# Designing a minibinder for a Corynebacterium DNA methylase domain

The target is a DNA methylase adenine-specific domain-containing protein from Corynebacterium, possibly a single domain of it.

Target sequence: MSFDTLQQEQARLARLYQETADKMRGQRDGVVVTPVEIVDFQIRAIKNQLATMGKTLADPDVRIIDPFGGTGIYTARLLQTSGLTPLQTTELYHFRLLVLELDETAALMAEVNLRTVHRQLTGVNPVKRVVHRVDTFTLTDEDIDRLFQEGWE

Starting binder sequence: SRLERRLREAAEAYAASSDDDRSPTFDLSGAASASLSVSSSGEPDVVFAGRAVDENTQKFEDDVAEILAEADDDELDDLAETVNVTVN

Computed backbone of the complex, before any changes:
């Protein structure tokens, strides 16, 4: 499955989420889909800035935090385009990835999306939940550190 | 740079056409909604900043995507140097 096909699937899931939420609330809002070019640029910028520090996404002291995760499209795309080996991908996923999303439906979709990507990239299912239903604005640095340790199955 | 000017023009056009005083999440100073947060011990965290979440910003995001799609690697790398670093 190509990266373009995976991107189209992630965009389709985001549109489905929005349509489902609208039906539950009795409203008809437009679908909000972040274009892949913006996501890819953000990932490019992050990689370039890490490189100025002599680091890559493979470095064990680099953590990935998405405090408003939605359906997980940014972090899913980051994993897909990271250039990491399967071993590096699973290490990042289990130890250095945190996604925060308060909405129950979005959080469930994000977890499914990210677990699917991990399986596609590594051949195995992860053994940790990486999406947490929390209000980002209530968290301290200590809370973030604790959340990185939670979710093991 | 040429890319920065085009992005600024797109943001200004959006702001002029909107009665909402909330800005899009695509900050011209950072050019992207992502940031690098560095702890007091020097450990970097990659933080995806807030994102545009309603249909009112969809046209702006589509315009930005088109501008980025037309840029070459050198232009993208120059713009990427403006990614903000946040110290926790």
């Amino acid at each position: 499955m190509s990266f373009d096909t995976l991107q189209q699937e992630q965009a389709r899931l985001a549109r489905l989420y929005q349509e489902t939420a609208d039906k539950m609330r009795g409203q008809r809002d437009g679908v909000v889909v972040t274009p892949v070019e913006i996501v890819d640029f953000q990932i490019r910028a992050i990689k370039n800035q890490l490189a100025t520090m002599g680091k890559t996404l493979a470095d064990p002291d680099v953590r990935i935090i998405d405090p408003f995760g939605g359906t997980g499209i940014y972090t899913a795309r980051l994993l897909q385009t990271s250039g990491l080996t399967p071993l590096q991908t699973t290490e990042l996923y289990h130890f250095r990835l945190l996604v925060l999303e308060l909405d129950e439906t979005a959080a469930l979709m994000a977890e499914v999306n990210l677990r699917t990507v991990h399986r596609q990239l590594t051949g195995v299912n992860p053994v940790k939940r990486v999406v947490h239903r929390v209000d980002t604005f209530t968290l301290t640095d200590e809370d973030i550190d604790r959340l990185f340790q939670e979710g093991w199955e | 740079s040429r890319l920065e000017r085009r992005l600024r023009e797109a943001a200004e056009a959006y702001a002029a056409s909107s009665d909402d005083d909330r800005s899009p999440t695509f900050d011209l100073s950072g050019a992207a909604s992502a940031s690098l947060s560095v702890s007091s011990s020097g450990e970097p965290d990659v933080v995806f900043a807030g994102r545009a979440v309603d249909e009112n910003t969809q046209k702006f995001e589509d315009d930005v995507a088109e501008i980025l799609a037309e840029a070459d690697d050198d232009e993208l790398d120059d713009l990427a140097e403006t990614v903000n670093v946040t110290v926790n």

All structures here, and the effects of every sequence change, are inferred by computation rather than measured.

## The second strand and the helical face

In trial 1, P44V/V85I is predicted to strengthen binding to the target. In the binder's second strand, Pro44 touches target Leu50, Met53 and Lys55 and makes a backbone hydrogen bond with Arg63. Val44 keeps the Lys55 and Arg63 contacts and adds a backbone bond with target Asp61. Valine has the amide hydrogen that proline lacks, which plausibly extends the strand pairing. Near the binder's C-terminus, Val85 only grazes target Gln49, whereas the longer Ile85 rests against both Gln49 and Ala45. Either replacement could account for the gain, and the pair enters the incumbent, the best design so far.

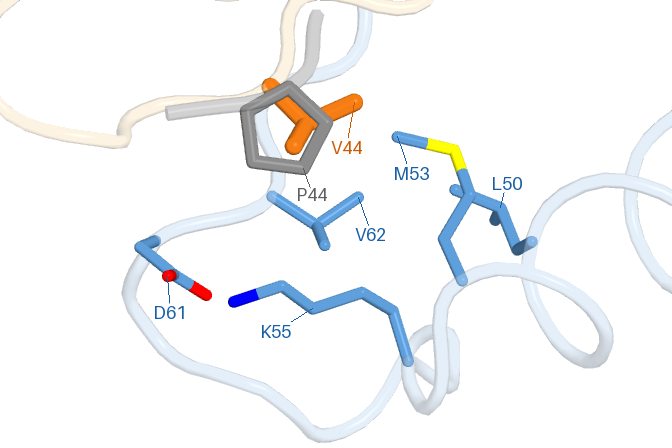
P44V beside target Leu50, Met53, Lys55, Asp61 and Val62, with the old side chain gray, the new one orange and target residues blue. Dashes in these pictures mark polar contacts in a single prediction; the text follows the consensus of the predictions, so the two can differ.

Trial 2 compares A65K/A80S with the incumbent, and the computed outcome is strongly negative for binding. Ala65, in the binder's second helix, lies against target Pro35 and Glu37. Ala80, in its third, lies against target Phe41, Arg44 and Ala45. The variant cannot be placed reliably on the target, so its contacts are unknown. Lysine may be too long for the first site, or serine too polar for the second. Both alanines stay.

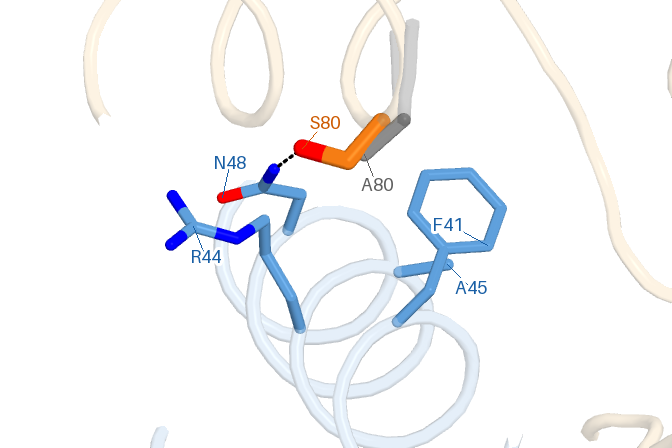
A80S with target Phe41, Arg44, Ala45 and Asn48.

In trial 3, V44F/D73Y is predicted to be highly unfavorable. Again no dependable complex emerges. Phenylalanine puts a bulky ring where binder Val44 meets target Lys55, while tyrosine removes the charge with which Asp73, in the binder's third helix, pairs with target Arg44. Crowding, the lost salt bridge or both may be responsible, and the pair is discarded.

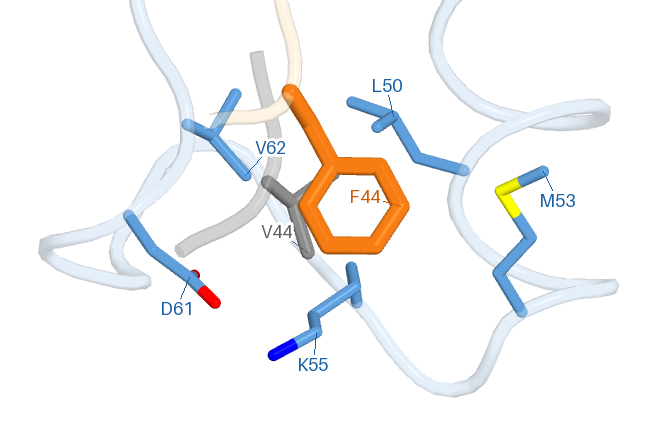
V44F among target Leu50, Met53, Lys55, Asp61 and Val62.

In trial 4, L68E greatly weakens predicted binding. Leu68, in the binder's second helix, nestles against target Glu37, Ile38 and Phe41. The variant has no trustworthy bound position, but this single replacement suggests a clear explanation: a carboxylate is costly to bury against isoleucine and phenylalanine, and Glu37 would repel it. Leucine stays.

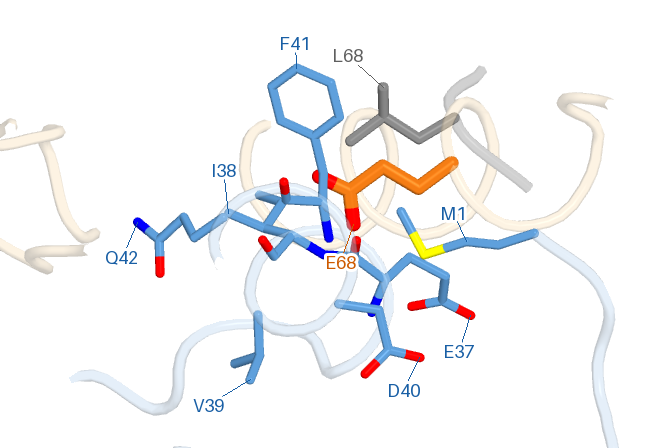
L68E, laid onto the earlier design's pose, near target Glu37, Ile38 and Phe41.

## The end of the strand and the following loop

Trial 5 sets G50P against the incumbent, with a computed outcome that is positive for binding. Binder Gly50 has no consistent contact with the target, whereas Pro50 lies against target Phe68. Proline offers the aromatic ring a nonpolar surface and restricts the loop's motion, and either effect could help. Elsewhere, binder Ser33 gains hydrogen bonds to target Gln42 and Tyr74. Pro50 is carried forward.

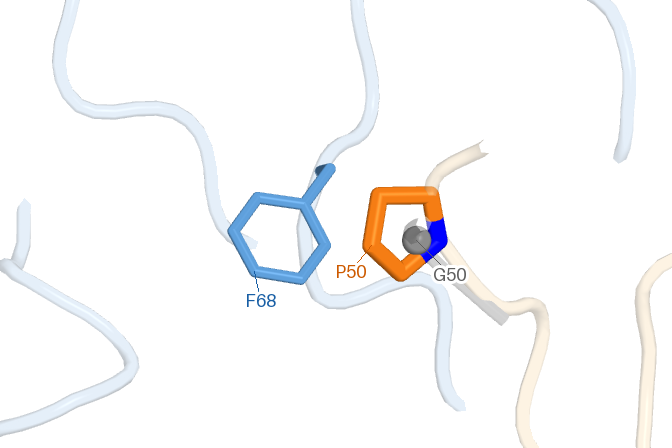
G50P next to target Phe68.

In trial 6, the modelled effect of F48H/D73E is highly unfavorable. Binder Phe48, just past the strand, sits among target Ile46, Asp66, Tyr74 and Leu78. His48 keeps the backbone bond with target Ile65 and adds a hydrogen bond to Asp66, but loses Ile46 and Leu78. Binder Ser33 also loses both new bonds. Since Glu73 preserves the salt bridge to target Arg44, the smaller, more polar ring in a largely hydrophobic pocket is the likelier cause, although it is not tested alone. Neither replacement is kept.

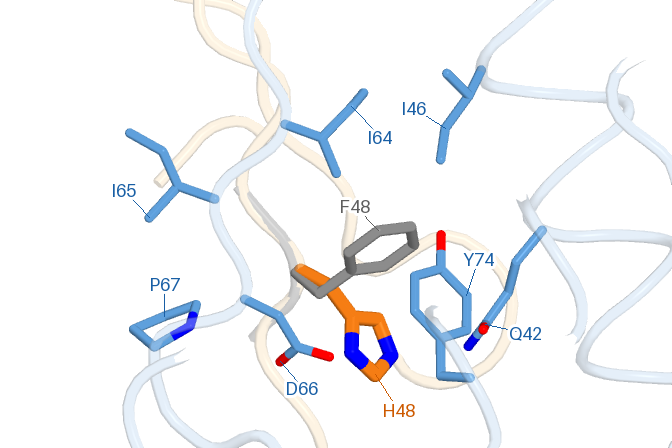
F48H surrounded by target residues including Ile46, Ile65, Asp66 and Tyr74.

In trial 7, V47I leaves predicted binding essentially unchanged. Both side chains suit a strand, and both touch target Ile65 and Pro67, so the extra carbon finds no new partner. Binder Ser33 loses its bond to target Tyr74 at no evident cost. The incumbent retains valine.

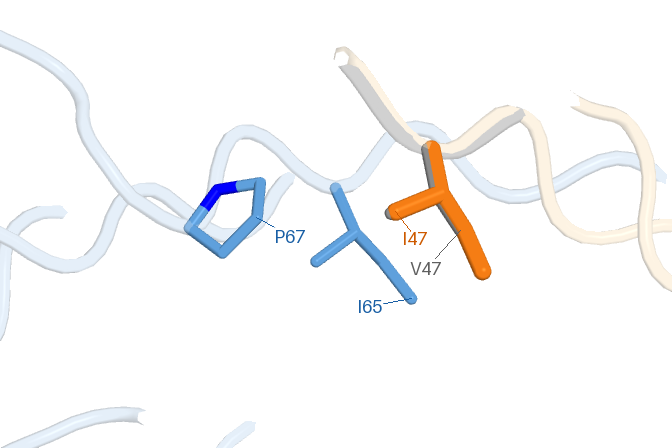
V47I against target Ile65 and Pro67.

## Around target Phe41, Gln42 and Pro35

Trial 8 measures A31L/E81K against the incumbent in the model, and the outcome is positive for predicted binding. In a binder loop, Ala31 only brushes target Gln42, while Leu31 reaches Phe41, a natural hydrophobic partner. Position 81, in the binder's third helix, scarcely meets target Asn48 as either glutamate or lysine. Binder Ser33 trades its earlier hydrogen bonds for a backbone bond to target Gln42, and binder Arg51 gains contact with target Ile38. The contacts point toward leucine, but a contribution from the charge reversal cannot be excluded. Both replacements join the incumbent.

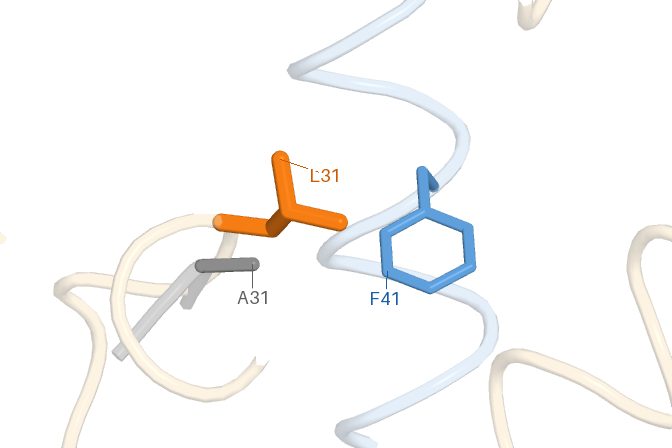
A31L beside target Phe41.

In trial 9, A32P/V47I is computed to be unfavorable. Binder Ala32 has little contact with target Gln42, and Pro32 makes a backbone hydrogen bond to it, but neighboring Ser33 loses its own. Binder Val44 also parts from target Lys55, and binder Phe48 from target Ile64. Ile47 meets the same residues as valine, so suspicion falls on the proline. The pair is dropped.

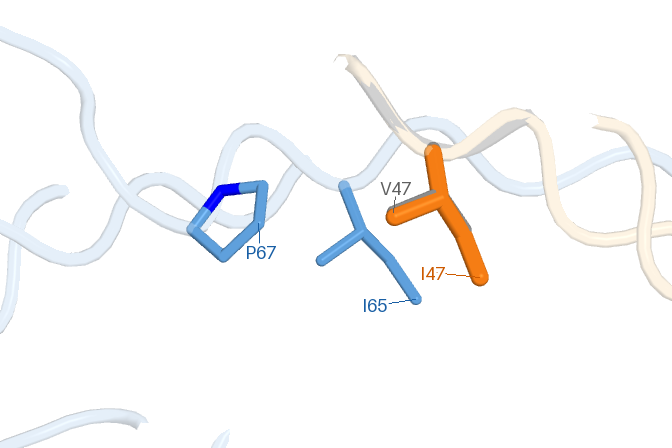
V47I with target Ile65 and Pro67.

In trial 10, D19G/A65T weakens predicted binding. Binder loop position 19 has no lasting target contact before or after. Thr65 touches target Pro35 and Glu37 just as alanine does, but its branched side chain is less suited to a helix and may nudge the binder aside. The backbone bond to target Gln42 moves from binder Ser33 to Leu31, and binder Phe48 loses target Ile64. An indirect effect of the glycine remains possible, and neither replacement is adopted.

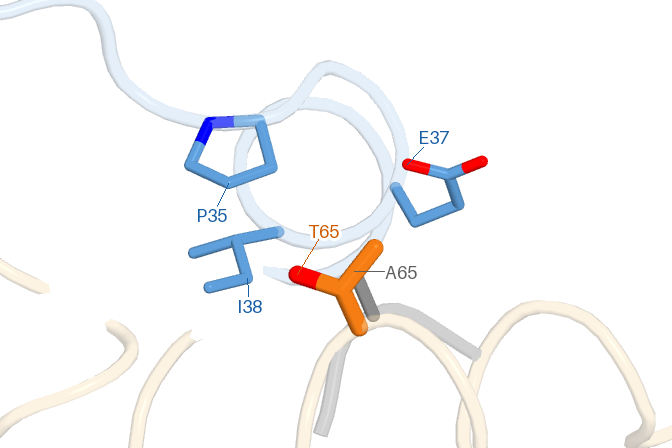
A65T near target Pro35, Glu37 and Ile38.

Trial 11 compares A32P alone with the incumbent, and the computed outcome is negative for binding. Here Pro32 holds no stable contact with the target, and the losses at binder Ser33, Val44 and Phe48 from trial 9 recur. Proline is therefore enough to lower the prediction, probably by forcing a less suitable shape on this loop. Ala32 stays.

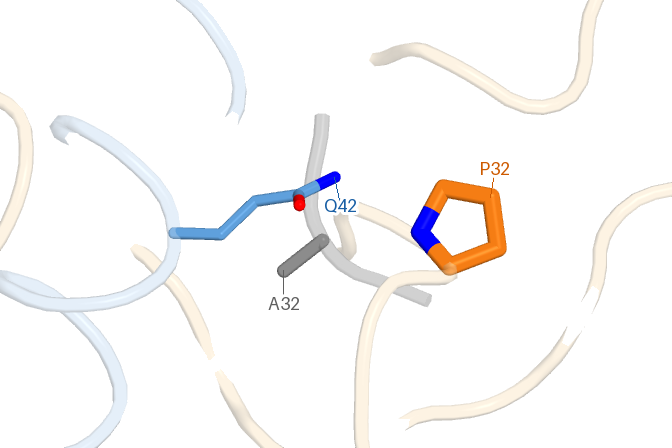
A32P beside target Gln42.

In trial 12, V47I/A65T is predicted to be unfavorable. Both binder positions keep their partners, and binder Glu43 even gains a salt bridge with target Arg63. As in trial 10, however, the bond to target Gln42 shifts from binder Ser33 to Leu31. Because V47I was neutral on an earlier incumbent, threonine is the probable liability. Together with trial 2, this suggests that position 65 has little room to spare. The incumbent stands.

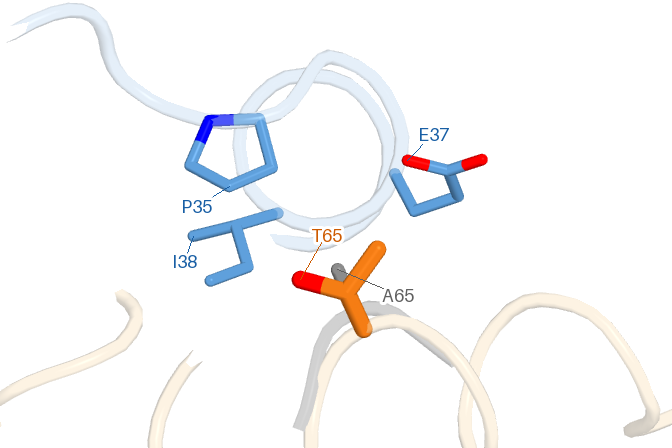
A65T with target Pro35, Glu37 and Ile38.

## The strand and its flanking loops

In trial 13, E43R/V47I leaves modelled binding about the same. Glu43, in the binder's second strand, makes only marginal contact with target Asp61. Arg43 forms a salt bridge with target Asp145 but also lies against the positively charged Arg63, so attraction and repulsion may cancel. Ile47 again adds no partner, and the pair is not kept.

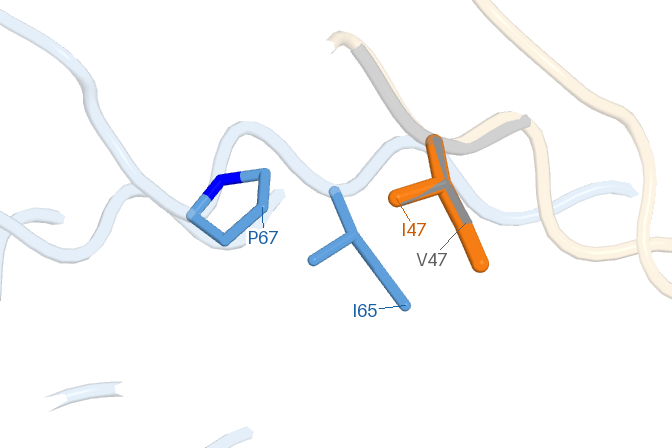
V47I alongside target Ile65 and Pro67.

Trial 14 sets A32P/V53A against the incumbent, with a computed outcome that is negative for binding. Pro32 touches target Thr34 and makes a backbone bond to Gln42, yet binder Ser33 once more loses its bond and binder Val44 leaves target Lys55. Shortening binder loop residue Val53 nearly removes its contact with target Val32, and binder Arg51 loses target Ile38. Since proline alone is already unfavorable, the cost of Ala53 is unclear. Both are rejected.

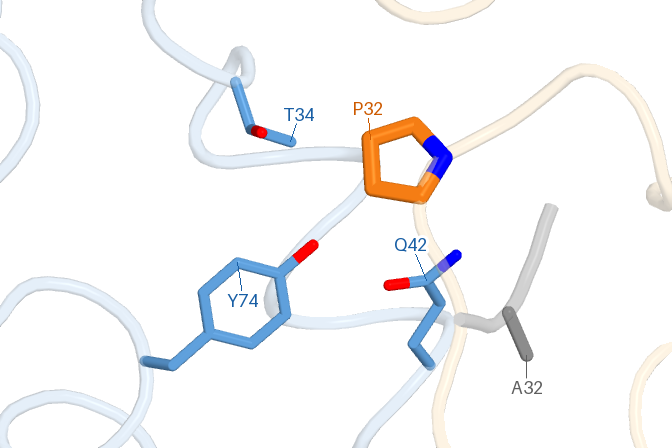
A32P near target Thr34, Gln42 and Tyr74, with the old binder laid onto the new pose.

In trial 15, E43R/T82I has no appreciable predicted effect. Binder Arg43 again sits between the attraction of target Asp145 and the repulsion of Arg63. Position 82, in the binder's third helix, does not engage the target as threonine or isoleucine, so the added hydrophobic surface appears to go unused. The incumbent is unchanged.

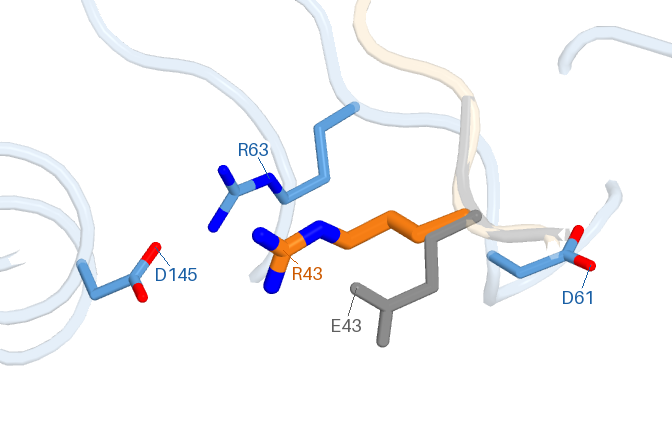
E43R among target Asp61, Arg63 and Asp145.

## What the target wants from a binder

The best design comes from trial 8 and carries A31L/P44V/G50P/E81K/V85I. Its interface is modelled with confidence, and its predicted binding is far better than that of the starting design.

Final binder sequence: SRLERRLREAAEAYAASSDDDRSPTFDLSGLASASLSVSSSGEVDVVFAPRAVDENTQKFEDDVAEILAEADDDELDDLAKTVNITVN

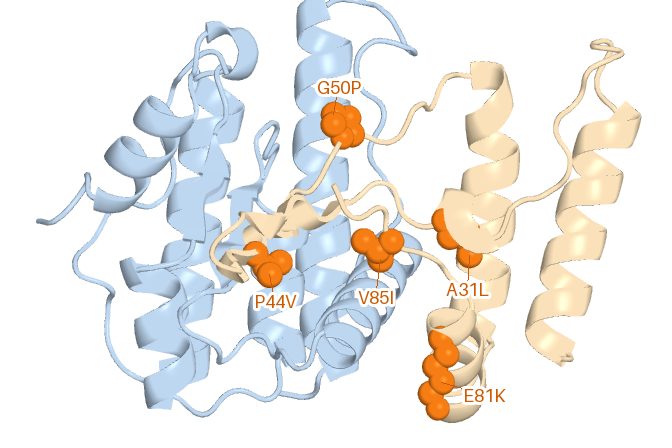
The final complex, with the target pale blue, the binder pale orange and side chains that differ from the start as orange spheres.

The predictions favor a binder strand that pairs with target Asp61, Arg63 and Ile65 through the backbones of Val44, Val46 and Phe48. Binder position 44 appears to suit a compact residue with an amide hydrogen, and position 48 a large nonpolar ring that reaches target Ile46, Tyr74 and Leu78. Proline at binder position 50 suits target Phe68.

Along the target helix bearing Ile38, Phe41 and Ala45, the favored design presents hydrophobic side chains at Leu31, Leu68, Leu79 and Ile85, with small alanines at 65 and 80. Its acidic Asp73 and Asp77 pair with target Arg44.

The predictions argue against a negative charge at binder position 68 and proline at 32, and less directly against larger residues at 65 or a polar ring at 48. Replacements that disturb the backbone bond from binder Ser33 to target Gln42 consistently accompany poorer predictions, while those tried at binder positions 43, 47 and 82 offer no evident gain.